# Mutating a helical minibinder against a fibronectin type-III domain-containing protein

A surface rich in acidic and aromatic residues poses a chemical problem: a binder must cover nonpolar rings while compensating for any water it strips from neighboring polar groups. The target here, a fibronectin type-III domain-containing protein from Candidatus Nealsonbacteria, has plenty of both kinds.

Target sequence, possibly one domain of the protein: MVAGVEPYEVIVWQEEESDGYEDGDDYYVEYEYRALSSERFSSLENAEWYVFFEADGTGNGATISKDGEVIWTFGSTPFPAL

Starting minibinder, 64 residues: SPEERVRIFAEKLKRLIRLLKARGVSKREIREIIKAIFKELRRKEGLSSDSIAQILYRLKDLMQ

Folding the sequences together gives this model.
Amino acid sequence: MVAGVEPYEVIVWQEEESDGYEDGDDYYVEYEYRALSSERFSSLENAEWYVFFEADGTGNGATISKDGEVIWTFGSTPFPAL
Amino acid sequence: SPEERVRIFAEKLKRLIRLLKARGVSKREIREIIKAIFKELRRKEGLSSDSIAQILYRLKDLMQ
């Protein structure tokens, strides 16, 4: 782990809709997420610029983690919005 | 120096983006070309992700 030098990790996520399921009269859609890339950065500002360039306008999401903990989300990811 | 490399690559990419825009290449295609170039810069030149982010910052107005 390179947390001391590059503590920020950006993962770009692709959301895929899988087959849904029914529960009573309701229909539920399930989502799966695939990590497309992972890059590390020494600063949050650099990680944020990377997210906006790589994910904005693409339909993909992104997370920024610091020392293994997700601290920021963009778009659709497997993590709750932060 | 890493700072000087960022500046040099940013200037070269600015010239490329202006040329592509003049030739009618779409914003989407330009973004894909730039992404491909960064992949090669990482692999062949050992350019760090931090350096790439700094280059992107310098390109942001042209990539609008």
């Amino acid at each position: 782990m390179v947390a001391g030098v590059e503590p920020y990790e950006v993962i770009v996520w692709q959301e895929e809709e899988s087959d849904g399921y029914e529960d009573g009269d309701d229909y539920y859609v399930e989502y799966e997420y695939r990590a497309l890339s992972s890059e590390r950065f020494s600063s949050l500002e650099n990680a944020e610029w990377y997210v906006f360039f790589e994910a904005d306008g693409t339909g993909n999401g992104a997370t920024i983690s610091k020392d293994g903990e997700v601290i920021w989300t963009f778009g659709s990811t497997p993590f709750p919005a932060l | 120096s890493p700072e000087e490399r960022v500046r040099i690559f940013a200037e070269k990419l600015k010239r490329l983006i202006r040329l592509l825009k003049a030739r009618g290449v779409s914003k989407r295609e330009i973004r894909e070309i730039i992404k491909a170039i960064f992949k090669e810069l990482r692999r062949k030149e050992g350019l760090s992700s931090d350096s790439i982010a700094q280059i992107l910052y310098r390109l942001k107005d042209l990539m609008q």

All structures and binding effects here are model predictions, and experiments might show something different. Each variant mutates the best design so far, initially the starting binder, which cannot be placed reliably on the target.

## Variant 1: arginine 31 to serine, arginine 42 to glutamine, aspartate 50 to glutamate

Predicted affinity is lower than for the starting design. The binder loses two positive charges and lengthens an acidic side chain, but neither design docks convincingly, so contacts cannot explain the result.

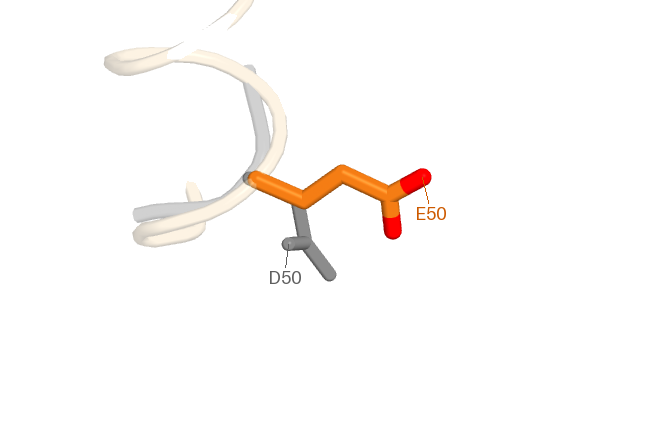
Aspartate 50 to glutamate, with the old binder laid onto the new pose (old side chain gray, new orange); target residues, blue elsewhere, are too distant to draw. Only one of the repeated predictions is pictured each time, with dashes for its possible hydrogen bonds; the text follows the consensus of the predictions, so the two can differ.

## Variant 2: arginine 31 to glycine, alanine 53 to isoleucine, leucine 56 to alanine

This is a poorer predicted binder, and its placement remains uncertain. Glycine may destabilize the binder's second helix, though that inference rests on general chemistry alone.

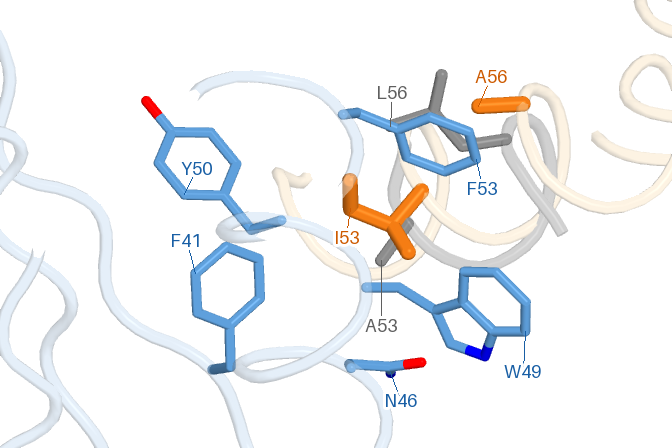
Alanine 53 to isoleucine and leucine 56 to alanine, with target Phe41, Asn46, Trp49, Tyr50 and Phe53.

## Variant 3: arginine 31 to tyrosine, arginine 42 to phenylalanine, tyrosine 57 to arginine

The combination is computed to be unfavorable. Adding two rings to the binder's second helix while removing one from its third yields no defined interface, despite the target's many aromatics.

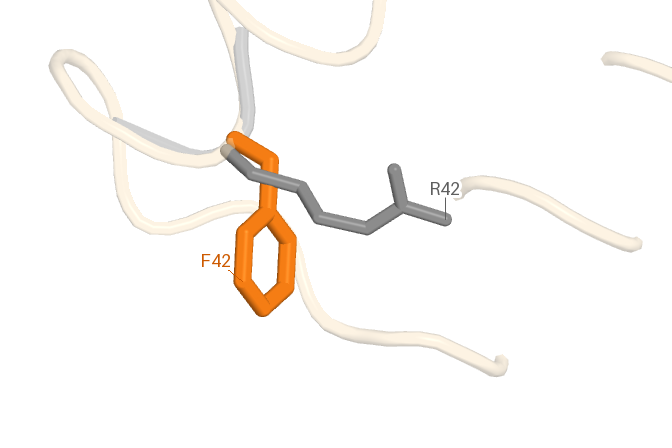
Arginine 42 to phenylalanine, with the old binder laid onto the new pose and no target residue near enough to draw.

## Variant 4: lysine 35 to histidine, aspartate 50 to arginine

Predicted affinity is again lower. Replacing an acid with a base might seem to suit an acidic target, but no reliable binding geometry emerges, and the starting design stays.

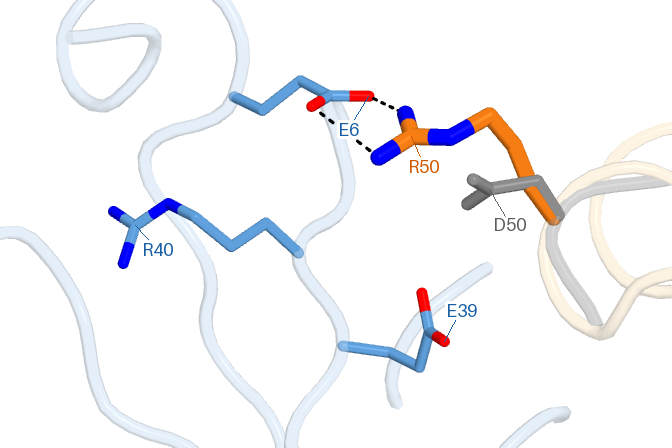
Aspartate 50 to arginine, with target Glu6, Glu39 and Arg40 and the old binder laid onto the new pose.

## Variant 5: lysine 27 to arginine, serine 49 to asparagine, lysine 60 to arginine

This is a better predicted binder, and all three mutations carry forward. The complex now has a well-defined arrangement. Binder Asn49, on the third helix, hydrogen bonds to target Glu39 and the backbone of Arg40, and rests against Glu39 and Phe41. Its amide reaches farther than serine's hydroxyl and can both donate and accept hydrogen bonds, which plausibly suits this stretch of strand.

Farther along that helix, binder Arg60 lies against target Trp49, a common pairing for arginine. Binder Arg27 makes no lasting contact. Positions 49 and 60 are thus the likelier contributors, though neither is tested alone.

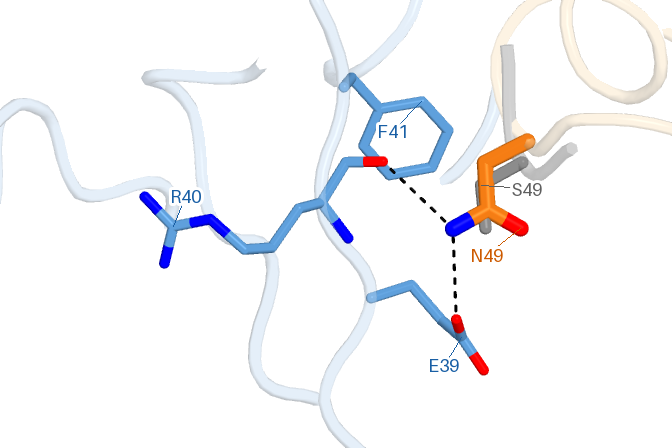
Serine 49 to asparagine, with target Glu39, Arg40 and Phe41.

## Variant 6: asparagine 49 to isoleucine, aspartate 50 to asparagine, arginine 60 to serine

The modelled interface deteriorates sharply, and the binder loses its defined position. Isoleucine cannot reproduce the amide hydrogen bonds of binder Asn49, and serine is probably too short to cover target Trp49.

In the best design so far, binder Asp50 hydrogen bonds to target Ser42, including its backbone, and to Asn46, while touching Phe41. It also sits near the like charge of target Glu6. Any relief from neutralizing it fails to rescue this combination.

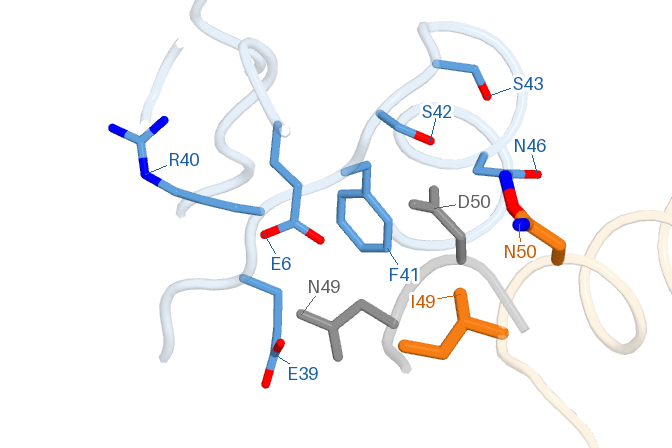
Aspartate 50 to asparagine and asparagine 49 to isoleucine, with target residues including Glu6, Glu39, Phe41, Ser42 and Asn46.

## Variant 7: lysine 35 to leucine, alanine 53 to tyrosine, leucine 56 to asparagine

Predicted affinity is far lower, with no dependable docking. Leucine cannot keep the salt bridge from binder Lys35 to target Glu54, and asparagine puts a polar group where binder Leu56 meets target Phe53. Binder Ala53 fits against target Phe41 and Asn46, where tyrosine may be too bulky.

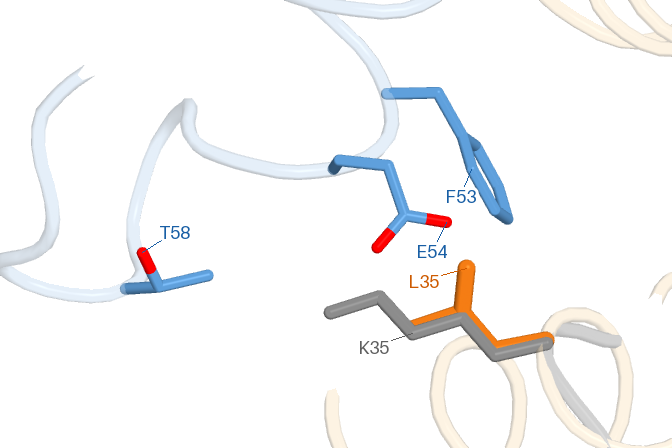
Lysine 35 to leucine, overlaid on the earlier pose, with target Phe53, Glu54 and Thr58.

## Variant 8: isoleucine 34 to valine, asparagine 49 to aspartate, leucine 56 to tryptophan

These mutations are computed to be strongly unfavorable, leaving the binding mode unresolved. Aspartate would replace a hydrogen bond donor with a negative charge beside target Glu39. Binder Ile34 and Leu56 both touch target Phe53, so shrinking one and enlarging the other may also spoil the fit around that ring.

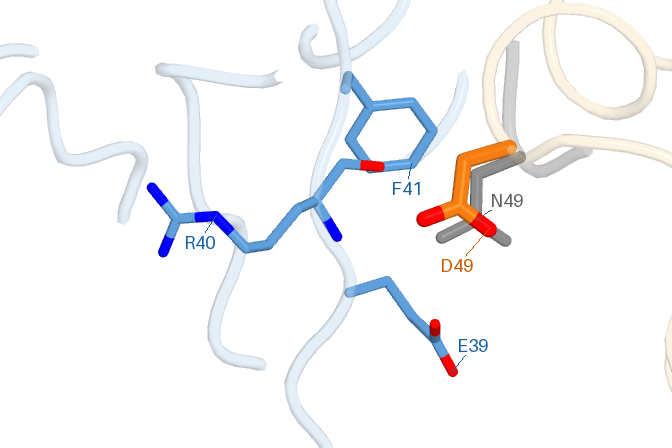
Asparagine 49 to aspartate, overlaid on the earlier pose, with target Glu39, Arg40 and Phe41.

## Variant 9: arginine 42 to asparagine, aspartate 50 to tryptophan, leucine 56 to tyrosine

The result is a much poorer predicted binder with no settled position. Binder Arg42 only grazes target Glu39 and Tyr50, making the other mutations likelier causes. Tryptophan removes the carboxylate that bonds to target Ser42 and Asn46, while tyrosine may crowd target Phe53.

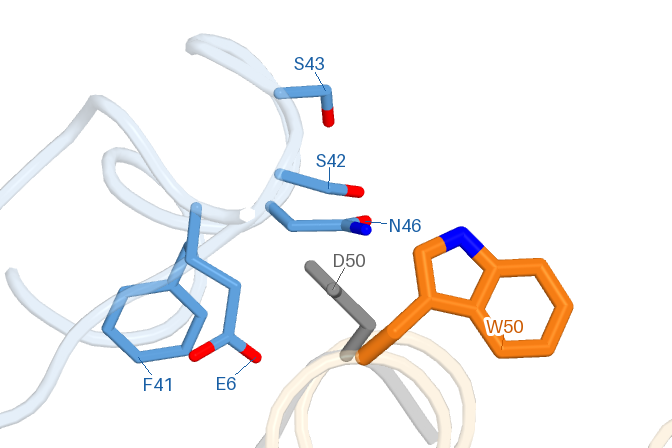
Aspartate 50 to tryptophan, overlaid on the earlier pose, with target Glu6, Phe41, Ser42, Ser43 and Asn46.

## Variant 10: phenylalanine 38 to leucine, arginine 42 to tyrosine, arginine 60 to serine

Predicted affinity is much lower, and the placement becomes unreliable. Binder Phe38 contacts target Phe53, and binder Arg60 contacts target Trp49. Shortening both may uncover those rings, although the new tyrosine could also contribute.

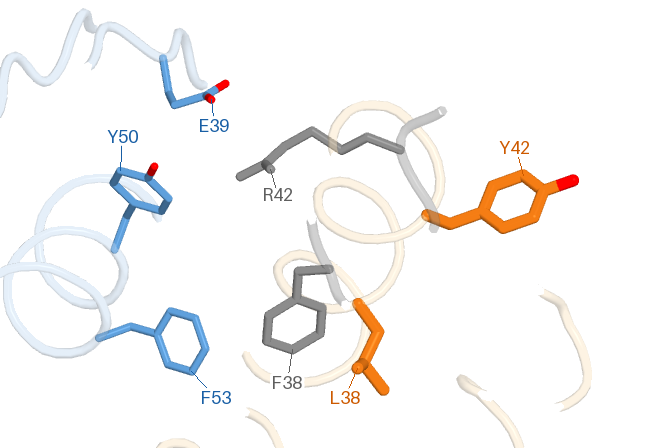
Arginine 42 to tyrosine and phenylalanine 38 to leucine, with target Glu39, Tyr50 and Phe53.

## Variant 11: isoleucine 34 to methionine, aspartate 50 to asparagine, leucine 56 to valine

The modelled interface deteriorates severely, and no clear arrangement survives these conservative mutations. Methionine and valine reshape the surface that meets target Phe53. Asparagine keeps aspartate's size but is a weaker hydrogen bond acceptor, which may matter at target Ser42 and Asn46.

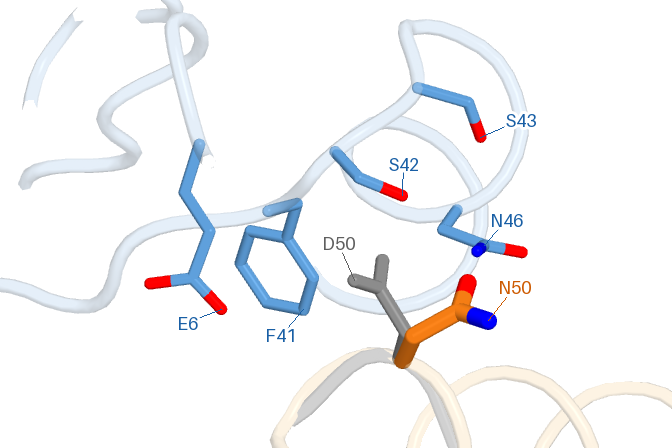
Aspartate 50 to asparagine, overlaid on the earlier pose, with target Glu6, Phe41, Ser42, Ser43 and Asn46.

## Variant 12: aspartate 50 to asparagine, alanine 53 to leucine

This pair is computed to be highly unfavorable, and the docking is again uncertain. The two binder positions lie a helical turn apart, both against target Phe41 and Asn46. Weaker hydrogen bonds, crowding by leucine, or both could prevent the helix from approaching closely.

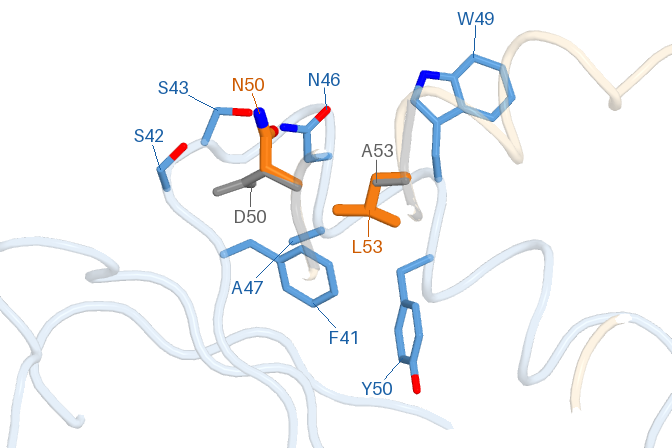
Aspartate 50 to asparagine and alanine 53 to leucine, overlaid on the earlier pose, with target residues including Phe41, Ser42, Asn46 and Trp49.

## Variant 13: lysine 35 to arginine, leucine 56 to isoleucine

Predicted affinity is far higher, and this becomes the best design so far. Where binder Leu56 touches only target Phe53, Ile56 reaches Trp49, Tyr50 and Phe53. The two side chains are isomers, so the broader contact suggests that isoleucine's branching better fits this aromatic face of the target helix. Valine branches similarly but may be too short.

Binder Arg35 keeps lysine's salt bridge to target Glu54 and its packing against Phe53 and Glu54, and now hydrogen bonds to the backbone of Phe53 instead of Glu54. Either mutation, or both, could account for the gain.

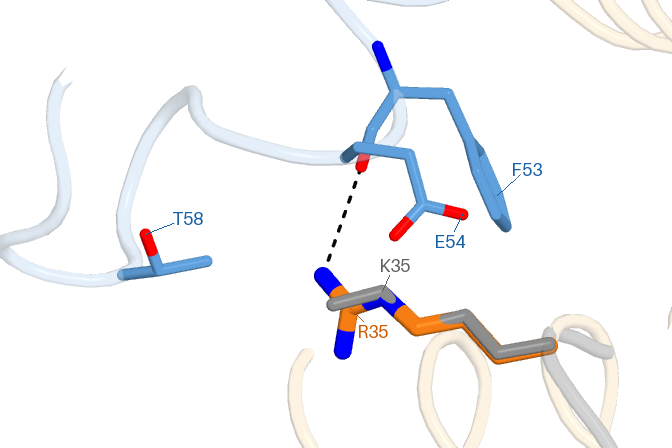
Lysine 35 to arginine, with target Phe53, Glu54 and Thr58.

## Variant 14: aspartate 50 to glycine, glutamine 54 to tyrosine, tyrosine 57 to alanine

This is a far poorer predicted binder, without a trustworthy orientation. Binder Asp50 and Gln54 both hydrogen bond to target Asn46, and both are replaced at once. Alanine also removes the ring that binder Tyr57 sets against target Trp49, so polar and aromatic contacts probably suffer together.

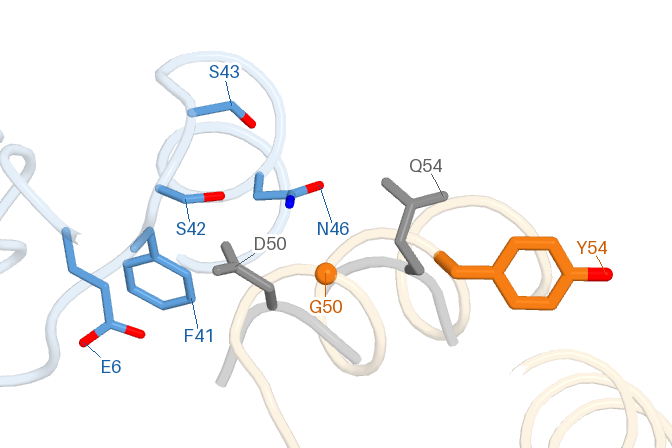
Aspartate 50 to glycine and glutamine 54 to tyrosine, overlaid on the earlier pose, with target Glu6, Phe41, Ser42, Ser43 and Asn46.

## Variant 15: arginine 31 to lysine, phenylalanine 38 to threonine, aspartate 50 to asparagine

The modelled interface deteriorates greatly and loses its definition. Lysine may not reproduce the hydrogen bond from binder Arg31 to the backbone of target Asp56, and threonine offers target Phe53 little surface. Asparagine at binder position 50 accompanies yet another loss, though never in isolation.

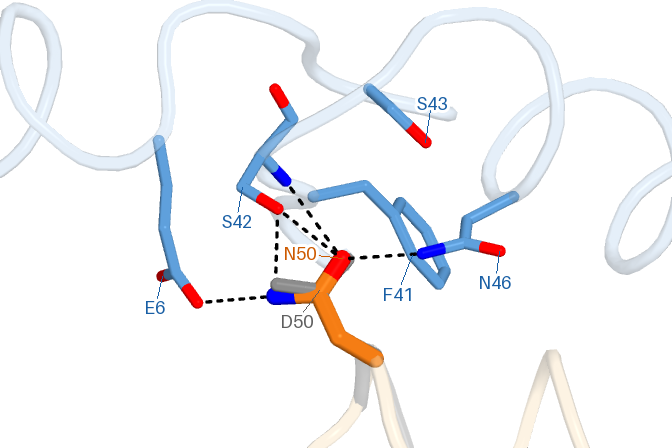
Aspartate 50 to asparagine, with target Glu6, Phe41, Ser42, Ser43 and Asn46.

## Variant 16: arginine 35 to proline, asparagine 49 to isoleucine, tyrosine 57 to histidine

Predicted affinity is far lower, and the binder cannot be positioned reliably. Proline gives up the salt bridge to target Glu54 and may distort the binder's second helix. Isoleucine has no side-chain donor for target Glu39, and histidine offers target Trp49 a smaller ring.

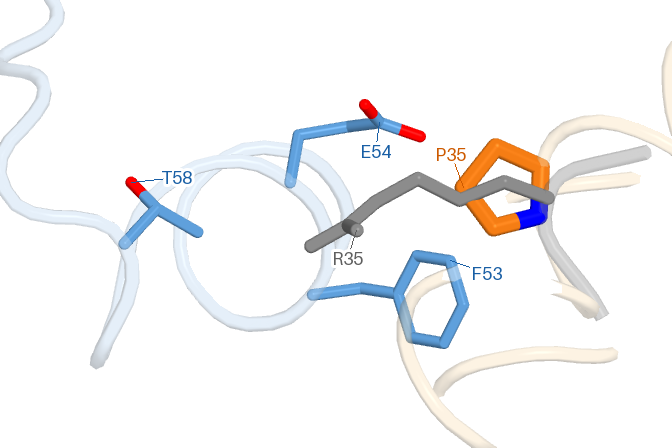
Arginine 35 to proline, overlaid on the earlier pose, with target Phe53, Glu54 and Thr58.

## Variant 17: arginine 42 to lysine, leucine 47 to phenylalanine, methionine 63 to leucine

The modelled interface improves, and all three mutations are kept. Binder Lys42 forms a salt bridge with target Glu39, which arginine only brushes. Binder Leu63 settles against target Phe52 and Phe53, whereas methionine scarcely reaches Phe53. Phe47, in a binder loop, has no persistent target contact.

Elsewhere, binder Arg31 gains hydrogen bonds to the backbone of target Phe52 and Phe53, while binder Arg35 loses its bond to the Phe53 backbone. The new ion pair and wider aromatic coverage plausibly explain the gain, but their shares cannot be separated.

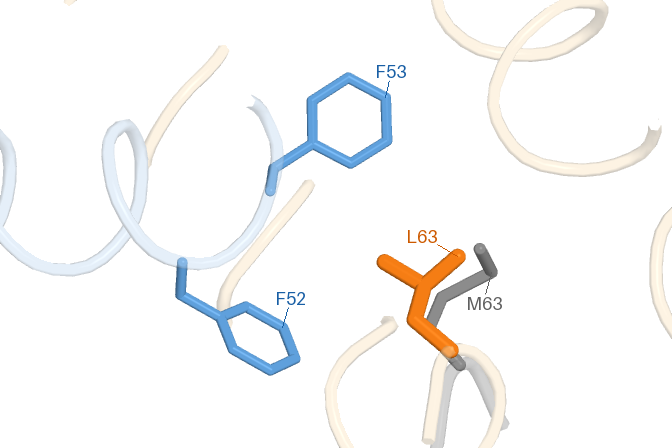
Methionine 63 to leucine, with target Phe52 and Phe53.

## The final design and what this target wants

Variant 17 is the best design overall and a far better predicted binder than the start, combining the mutations of variants 5, 13 and 17.

Final sequence: SPEERVRIFAEKLKRLIRLLKARGVSRREIREIIRAIFKELKRKEGFSNDSIAQIIYRLRDLLQ

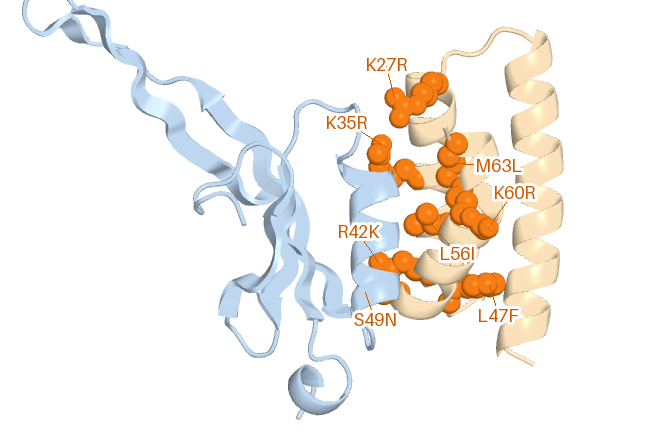
The final complex, with the target pale blue, the binder pale orange and side chains that differ from the start as orange spheres.

The predictions favor a closely fitted nonpolar surface over the target's aromatic helix. Binder Ile34, Phe38, Ile56 and Leu63 surround target Phe53, with Ile56 also reaching target Trp49, Tyr50 and Phe52. An aromatic ring at binder position 57 and a long arginine at 60 cover target Trp49.

Around that core, they favor specific polar partners. The amide of binder Asn49 meets target Glu39 and the Arg40 backbone. Binder Asp50 bonds to target Ser42 and Asn46 despite the nearby Glu6, and binder Gln54 also engages Asn46. Basic side chains at binder positions 35 and 42 pair with target Glu54 and Glu39, respectively, while binder Arg31 holds the target backbone.

Because mutations always come in groups, the cautions are inferences. The predictions argue against replacing binder Asn49 or Asp50, even with close relatives, enlarging Ala53, or removing the positive charge at 35 or 42. They also disfavor trimming binder Phe38, Tyr57 or Arg60, and putting a smaller, polar or aromatic side chain at position 56.